The problem at this site is to cover a patch of methionine, valine and leucine side chains without stranding the acidic and polar groups around it. The surface is mostly helical and belongs to 3-dehydroquinate dehydratase from Verrucomicrobiales. All structures and binding effects described here are predictions; none is measured.

Target sequence: MSRLPFIFPNPATLIVGSFGDLDSIIQSTPASLAEQCDLVEIRLDLYHKEIARTGPALWHHLLPFPILFTARRHSEGSPYDLNLRDRMALLKTALPDATMIDIEAISTSEMSGLISEIISEKIPWIASYHDFQQLPSRQKLLTHAEIAREAGATAFKVAARLQTMDDLTELAHFQMSDPGIPLSTMGMGVLAPVSRLLCAQAGSVLNYGFIGEKSTAPGQWSARQLRESIRSLNPYR

Starting binder: DDDSPETRLLRQLFKGLIAIARKYKDDPEFLRRFFRRAGPLRFLFPDLFERFPEDEEDVEAYRRVRALFE

Predicted starting complex, target first:
Amino acid sequence: MSRLPFIFPNPATLIVGSFGDLDSIIQSTPASLAEQCDLVEIRLDLYHKEIARTGPALWHHLLPFPILFTARRHSEGSPYDLNLRDRMALLKTALPDATMIDIEAISTSEMSGLISEIISEKIPWIASYHDFQQLPSRQKLLTHAEIAREAGATAFKVAARLQTMDDLTELAHFQMSDPGIPLSTMGMGVLAPVSRLLCAQAGSVLNYGFIGEKSTAPGQWSARQLRESIRSLNPYR
Amino acid sequence: DDDSPETRLLRQLFKGLIAIARKYKDDPEFLRRFFRRAGPLRFLFPDLFERFPEDEEDVEAYRRVRALFE
Repeated sequence: MSRLPFIFPNPATLIVGSFGDLDSIIQSTPASLAEQCDLVEIRLDLYHKEIARTGPALWHHLLPFPILFTARRHSEGSPYDLNLRDRMALLKTALPDATMIDIEAISTSEMSGLISEIISEKIPWIASYHDFQQLPSRQKLLTHAEIAREAGATAFKVAARLQTMDDLTELAHFQMSDPGIPLSTMGMGVLAPVSRLLCAQAGSVLNYGFIGEKSTAPGQWSARQLRESIRSLNPYR
Repeated sequence: DDDSPETRLLRQLFKGLIAIARKYKDDPEFLRRFFRRAGPLRFLFPDLFERFPEDEEDVEAYRRVRALFE
């Protein structure tokens, strides 16, 4: 038997470049991506029609650059109301090429078979949670972190709309907590840019910015801007 | 420039650090962990303090953080 430690870099955290449009996927190269981020996210839900036509050919030119695959559910931000079966089929199509997989924490029991497969293949995966209206209570965040940990996720990801500076302080405090699983935290809305810097420096393991012309979440920076901003704050340590 | 996007972001960053220091003033162990983990922010904080404090509460919060590392 083997045990593979998953170690997020410290003090630097990973920059995830999320594609906002099909043209940016088609036009990118491993070299151009390496200038901007540590891995890319492909939102399979956003490109499900193209994937139905091309299959994995859509992203093969990006390999061996690391890819995180996500089939976002509608209730957590997808513009498409893809059912469970279609989301799982998208993820299974992507699985051979995946460096990492994102599955919503609330989907973990429904996707337990796929998650067992991901774990047996030793693919790191992220249990995610999104609230586009507000920052959830600390207890609700801890409950979802426990769901993530019990499902065997590599990290728990939270994206939440921050309405006040107090929300920002609560998110930073949560990032510094130890719920027994590595955390990726980020804000949405007008405080999103500052929250991305603050959470990254507080140890958020995955920090998302967009590749191309369109963001994939409200208030998201470009991946290049995010990386440069984090690097400008970290001359050592 | 005071109204540039970069200046507005740095101002927000300063106010965020101040808000953390004020909210958790009675938990110095948390503040030590936060500013130690986020070491670059601790070392940037004096530069931000030169530019953005608005009142005596900002000054007191900043001094509280400095005292944790003396």

The binder has 70 residues, so any three-digit position below belongs to the target, and the others are the binder's unless stated otherwise. Its first helix lays L9, Q12 and L13 against V194, then runs past T169 to the acidic pair D166 and E170. The second helix covers M176, while the following loop and third helix meet Q201. Each candidate is made from the running best, initially this design.

The first candidate combines A19→V and L44→F. Both original residues are peripheral: A19, in the first helix, grazes M165 and T169, and L44, in the third, just reaches L233. The pair may render the binder far less potent at binding the target than the running best. V19 now rests on T169, but F44 gains nothing, the binder shifts, and P40 leaves N234. The added bulk may disturb how the helices seat.

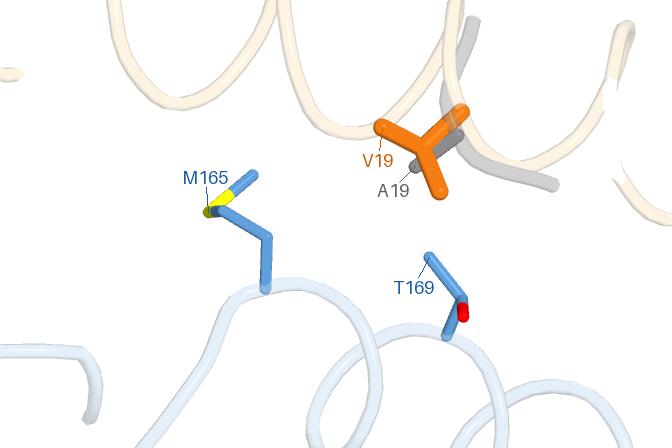
A19→V beside target M165 and T169, with the old side chain gray, the new one orange and target residues blue. Only one of the repeated predictions is pictured each time, with dashes for its possible hydrogen bonds; the text counts only contacts that most of the models share.

Next come K23→E, A38→V and R42→I. K23 forms salt bridges with D166 and E170, the loop residue A38 lies against Q201, and R42 has no lasting partner on the target. With these replacements, the complex is predicted to form far less readily. No reliable binding geometry emerges. Placing a carboxylate beside two others is the obvious suspect, although it is not tested alone.

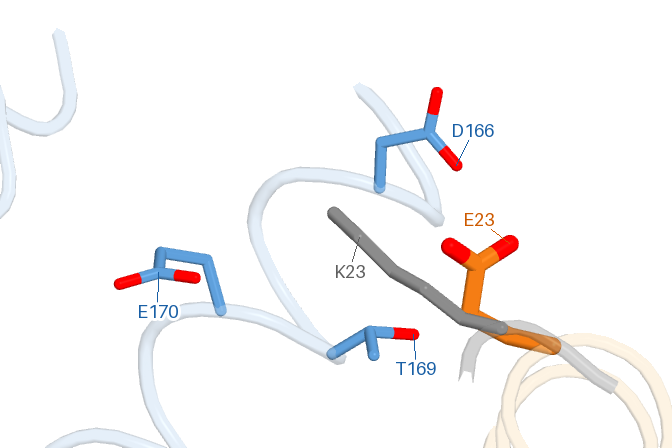
K23→E with target D166, T169 and E170.

Another candidate carries L9→M, A19→F and A38→Y. L9 nestles among P193, V194, L197 and W221, A19 skims M165 and T169, and A38 touches Q201. Predicted affinity after these changes is greatly reduced. The binder cannot be placed with confidence, perhaps because aromatic rings demand room that the two alanines do not.

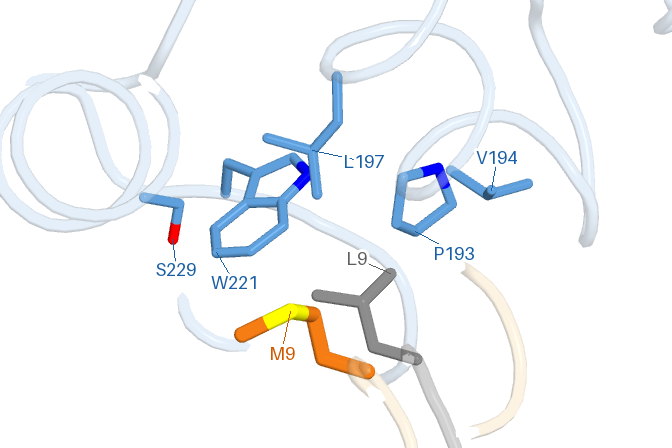
L9→M among target P193, V194, L197 and W221.

R37→E and A38→V alter the end of the second helix and the adjoining loop. R37 lies along M176, A202 and G203 and hydrogen-bonds to the A202 backbone, next to the contact between A38 and Q201. These replacements may make the binder much less potent. Its position becomes uncertain. Glutamate is shorter than arginine and cannot donate a hydrogen bond to a carbonyl, which could explain the loss, though the valine may contribute.

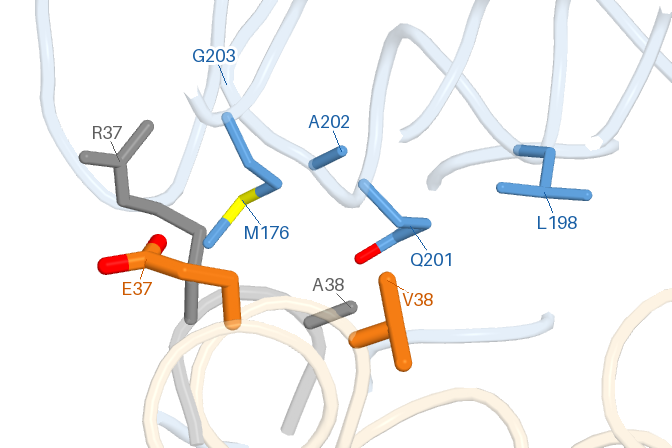
R37→E and A38→V, laid onto the earlier pose, near target M176, Q201, A202 and G203.

In K15→E, K23→Y and F30→L, the outgoing residues respectively brush M165, pair with D166 and E170, and cover H173 and M176. If the binder undergoes these changes, its complex is expected to form much less readily. There is no dependable structure to inspect, but losing two lysines and adding a glutamate plausibly makes the first helix a poorer match for the target's acidic edge.

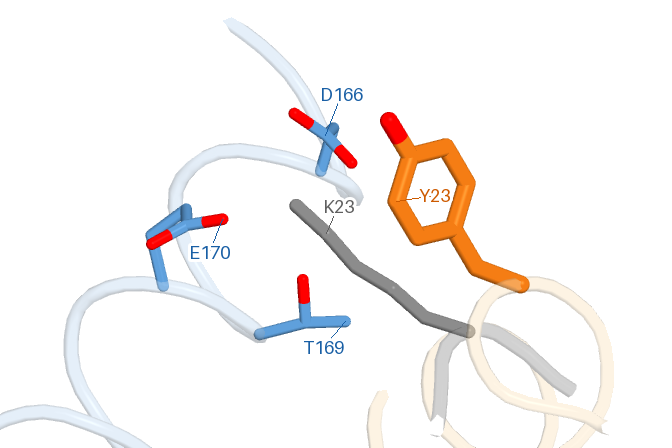
K23→Y, superimposed on the earlier pose, with target D166, T169 and E170.

The next candidate pairs F34→I with A38→Y. F34 presses on M176 and A202 from the second helix, while A38 sits at Q201. Computed affinity falls sharply. I34 keeps M176 but loses A202, and Y38 spreads over Q201, G203 and the target's P11. R37 also stops packing against A202, so the tyrosine's wider reach may come at the cost of a close fit nearby.

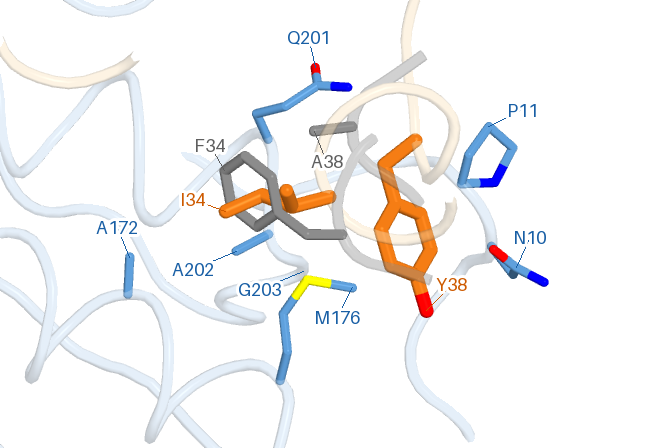
F34→I and A38→Y with target P11, M176, Q201, A202 and G203.

L9→F, A19→G and Y24→E all fall in the first helix, where L9 occupies the patch around V194 and W221, A19 lightly meets M165 and T169, and Y24 leans on H173. Together they are predicted to leave the binder far less potent. F9 keeps the leucine's partners, E24 hydrogen-bonds to H173, and Q12 gains M165 and L191. However, K23 picks up H173 while losing its salt bridge to D166, and A38 leaves Q201. The new contacts apparently do not repay those losses, and glycine may also loosen the helix.

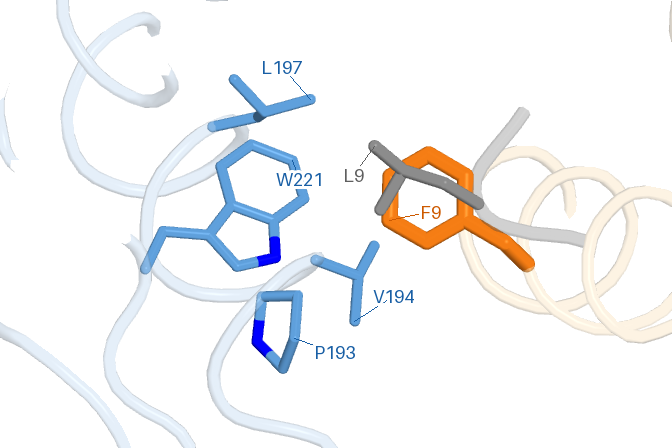
L9→F against target P193, V194, L197 and W221.

Y24→A, R37→H and L41→E involve every helix, replacing the ring on H173, the arginine at A202 and the leucine on Q201. In the prediction, the resulting complex forms far less readily. No convincing arrangement is found. Shorter side chains and a new charge probably strip away packing in several places at once.

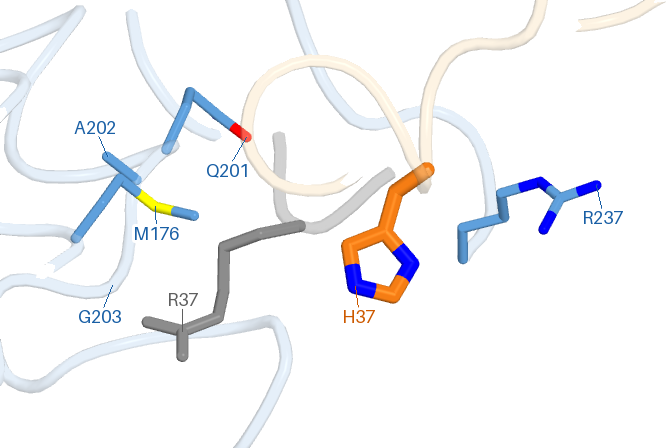
R37→H, overlaid on the earlier pose, near target M176, Q201, A202 and G203.

K23→R and Y24→L change the neighbours that face the acidic pair and H173. Modelled affinity is greatly reduced, and the binder has no well-defined placement. Since arginine preserves the charge, a positive residue at 23 seems insufficient by itself: lysine's shape, the ring at 24, or both may matter.

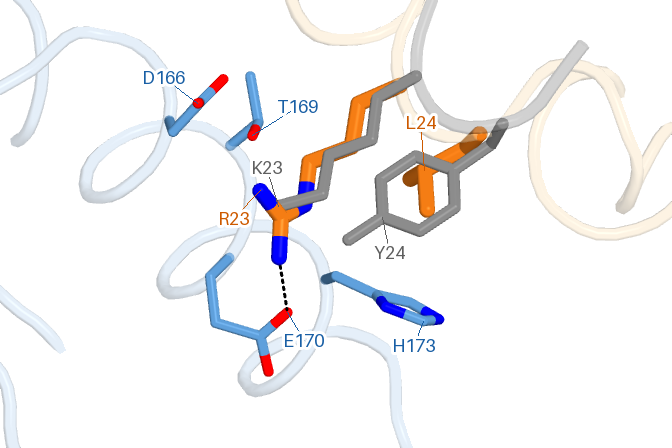
K23→R and Y24→L opposite target D166, T169, E170 and H173.

Then come Q12→E, Y24→F and F43→N, whose original side chains rest on V194, H173 and R237, respectively. These replacements may render the binder more potent than the running best. E12 and F24 keep the same partners, whereas N43 makes no persistent contact; K23 adds T169, and F34 loses A202. The ring at 24 seems to serve without its hydroxyl, but the contacts do not clearly explain the gain or assign it to one replacement. All three carry forward in the new running best.

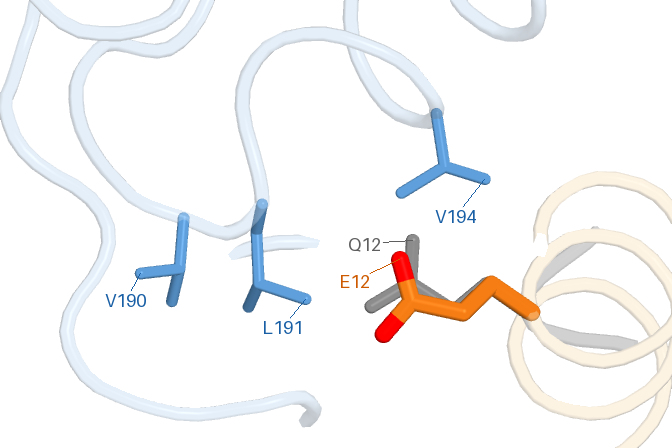
Q12→E beside target V190, L191 and V194.

On that background, a candidate introduces E12→L, R33→L and F34→I. E12 touches V194, R33 hydrogen-bonds to the M176 backbone, and F34 now spans M176 and L198. With these changes, the complex is expected to form far less readily. Its geometry is unresolved. Leucine cannot supply the arginine's side-chain hydrogen bond, and isoleucine probably fills the phenylalanine's space poorly, consistent with its earlier appearance at 34.

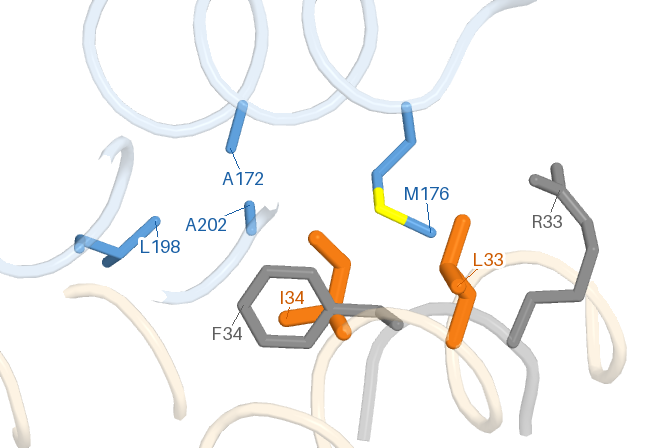
F34→I and R33→L, laid onto the earlier pose, with target A172, M176, L198 and A202.

K25→P, in a loop, and G39→S, in the third helix, replace residues that make no sustained contact with the target. Predicted affinity drops steeply, and no trustworthy placement remains. Direct contacts do not explain this. Adding proline and removing glycine both restrict backbone angles, which might upset the turns that position the helices.

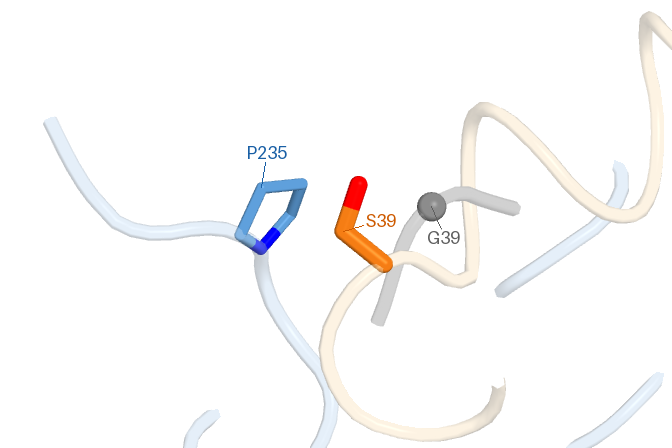
G39→S near target P235.

L9→A and A38→L exchange side-chain sizes between two sites, with L9 lying on V194 and W221 and A38 on Q201. The exchange may make the binder far less potent. A9 no longer holds the target, while L38 still meets Q201. L13 moves from V194 to L198, I20 loses L198, and P40 loses Q201. A gap at one site and extra bulk at the other could be tilting the binder.

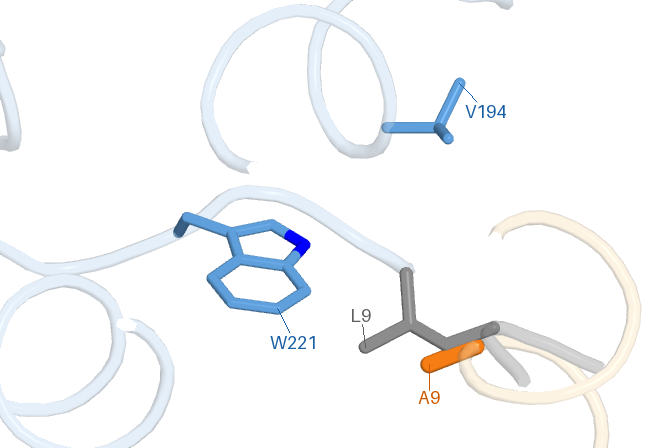
L9→A with target V194 and W221.

A19→R and K23→N sit a helical turn apart. In the running best, A19 rests on M165, and K23 lies against T169 while bridging to D166 and E170. If both are replaced, the complex is predicted to form much less readily. The binder's orientation is uncertain, but asparagine is short and neutral, and an arginine one turn away apparently cannot stand in for the lysine.

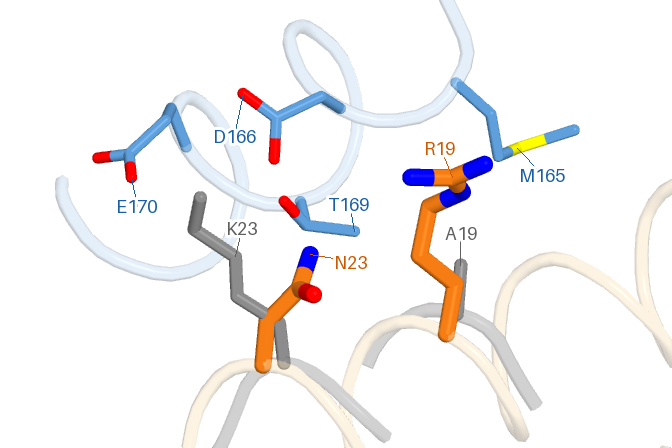
K23→N and A19→R, superimposed on the earlier pose, with target M165, D166, T169 and E170.

The following candidate has K15→E and F34→Y. K15 only grazes M165, whereas F34 sits against M176 and L198. Computed affinity is much reduced. Y34 keeps M176, reaches A202 and hydrogen-bonds to the L198 backbone, while E15 stays marginal. The first helix readjusts: L13 and L17 meet L198, but L13 leaves V194, I20 leaves L198 and K23 leaves T169. Accommodating the hydroxyl may cost more than its bond returns, although the charge reversal could also matter.

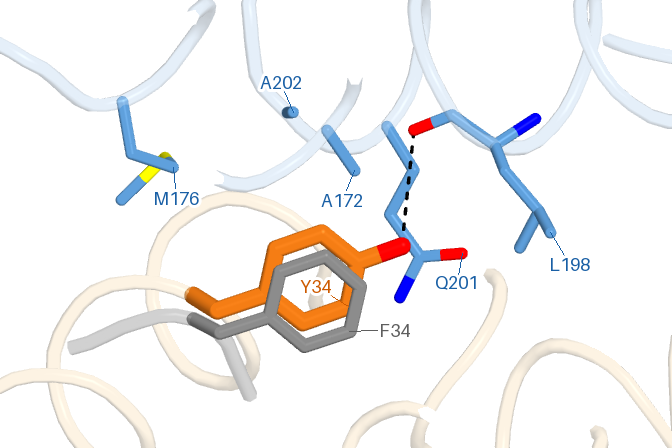
F34→Y among target A172, M176, L198, Q201 and A202.

G16→A and P40→A put alanine into the first and third helices. G16 lies just within reach of M165 and L168, and P40 contacts Q201, L233 and N234. These replacements may render the binder more potent. A16 additionally brushes V194 and L198, and A40 settles on L233, Y236 and R237. L41 trades L198 for L233, while N43 lies against Y236 and hydrogen-bonds to its backbone. Alanine may steady the first helix, and removing proline may let the third reseat, but their shares cannot be separated. Both carry forward in the running best.

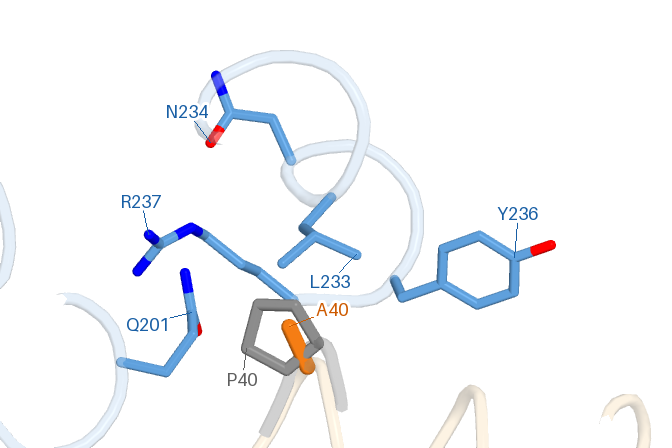
P40→A with target Q201, L233, N234, Y236 and R237.

I20→G and K23→P act on the first helix, where I20 covers T169 and L198 and K23 pairs with D166 and E170. So altered, the binder is expected to form its complex far less readily. No credible bound arrangement emerges. Both new residues tend to destabilize helices, so the loss of packing and charge is probably compounded by a weakened backbone.

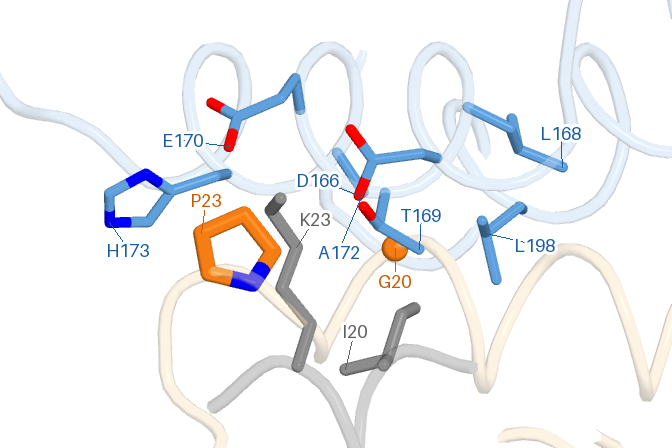
K23→P and I20→G, overlaid on the earlier pose, near target D166, T169, E170 and L198.

The best design overall carries Q12→E, G16→A, Y24→F, P40→A and F43→N. It is predicted to bind far better than the starting design, and its interface is modelled with confidence.

Final binder: DDDSPETRLLRELFKALIAIARKFKDDPEFLRRFFRRAGALRNLFPDLFERFPEDEEDVEAYRRVRALFE

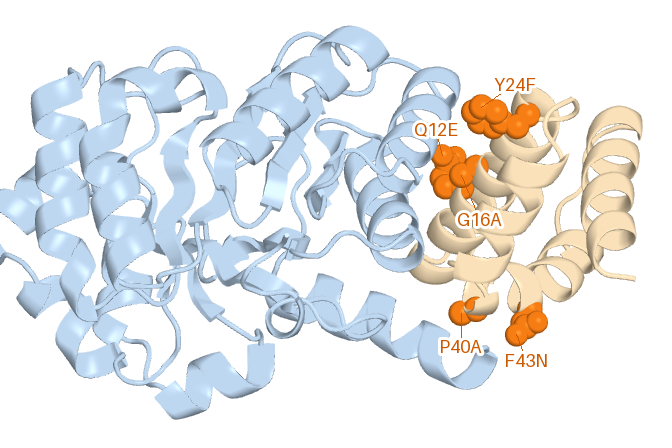
The whole final complex, with the target pale blue, the binder pale orange and side chains that differ from the start as orange spheres.

For this target, the predictions favor a closely fitted hydrophobic face with specific polar contacts at its rim. Aliphatic L9 and L13 cover the patch formed by V194, L197 and W221, and I20 spans T169 and L198. Aromatic F24 and F30 meet H173, and F34 lies across M176 and L198. At the rim, the favored arrangement has lysine at 23 for D166 and E170, and arginine at 37 for the A202 backbone. Alanines suit positions 16, 19, 38 and 40, while L41 covers Q201 and L233, and N43 and L44 engage Y236.

The predictions disfavor candidates that replace L9, K23, F34 or R37, remove the ring at 24, enlarge A38, or put glycine or proline into the first helix. Because every candidate changes several residues, these are patterns across combinations rather than isolated effects. They suggest that an extra hydrogen bond or a larger side chain is worth little here if it displaces the packing already in place.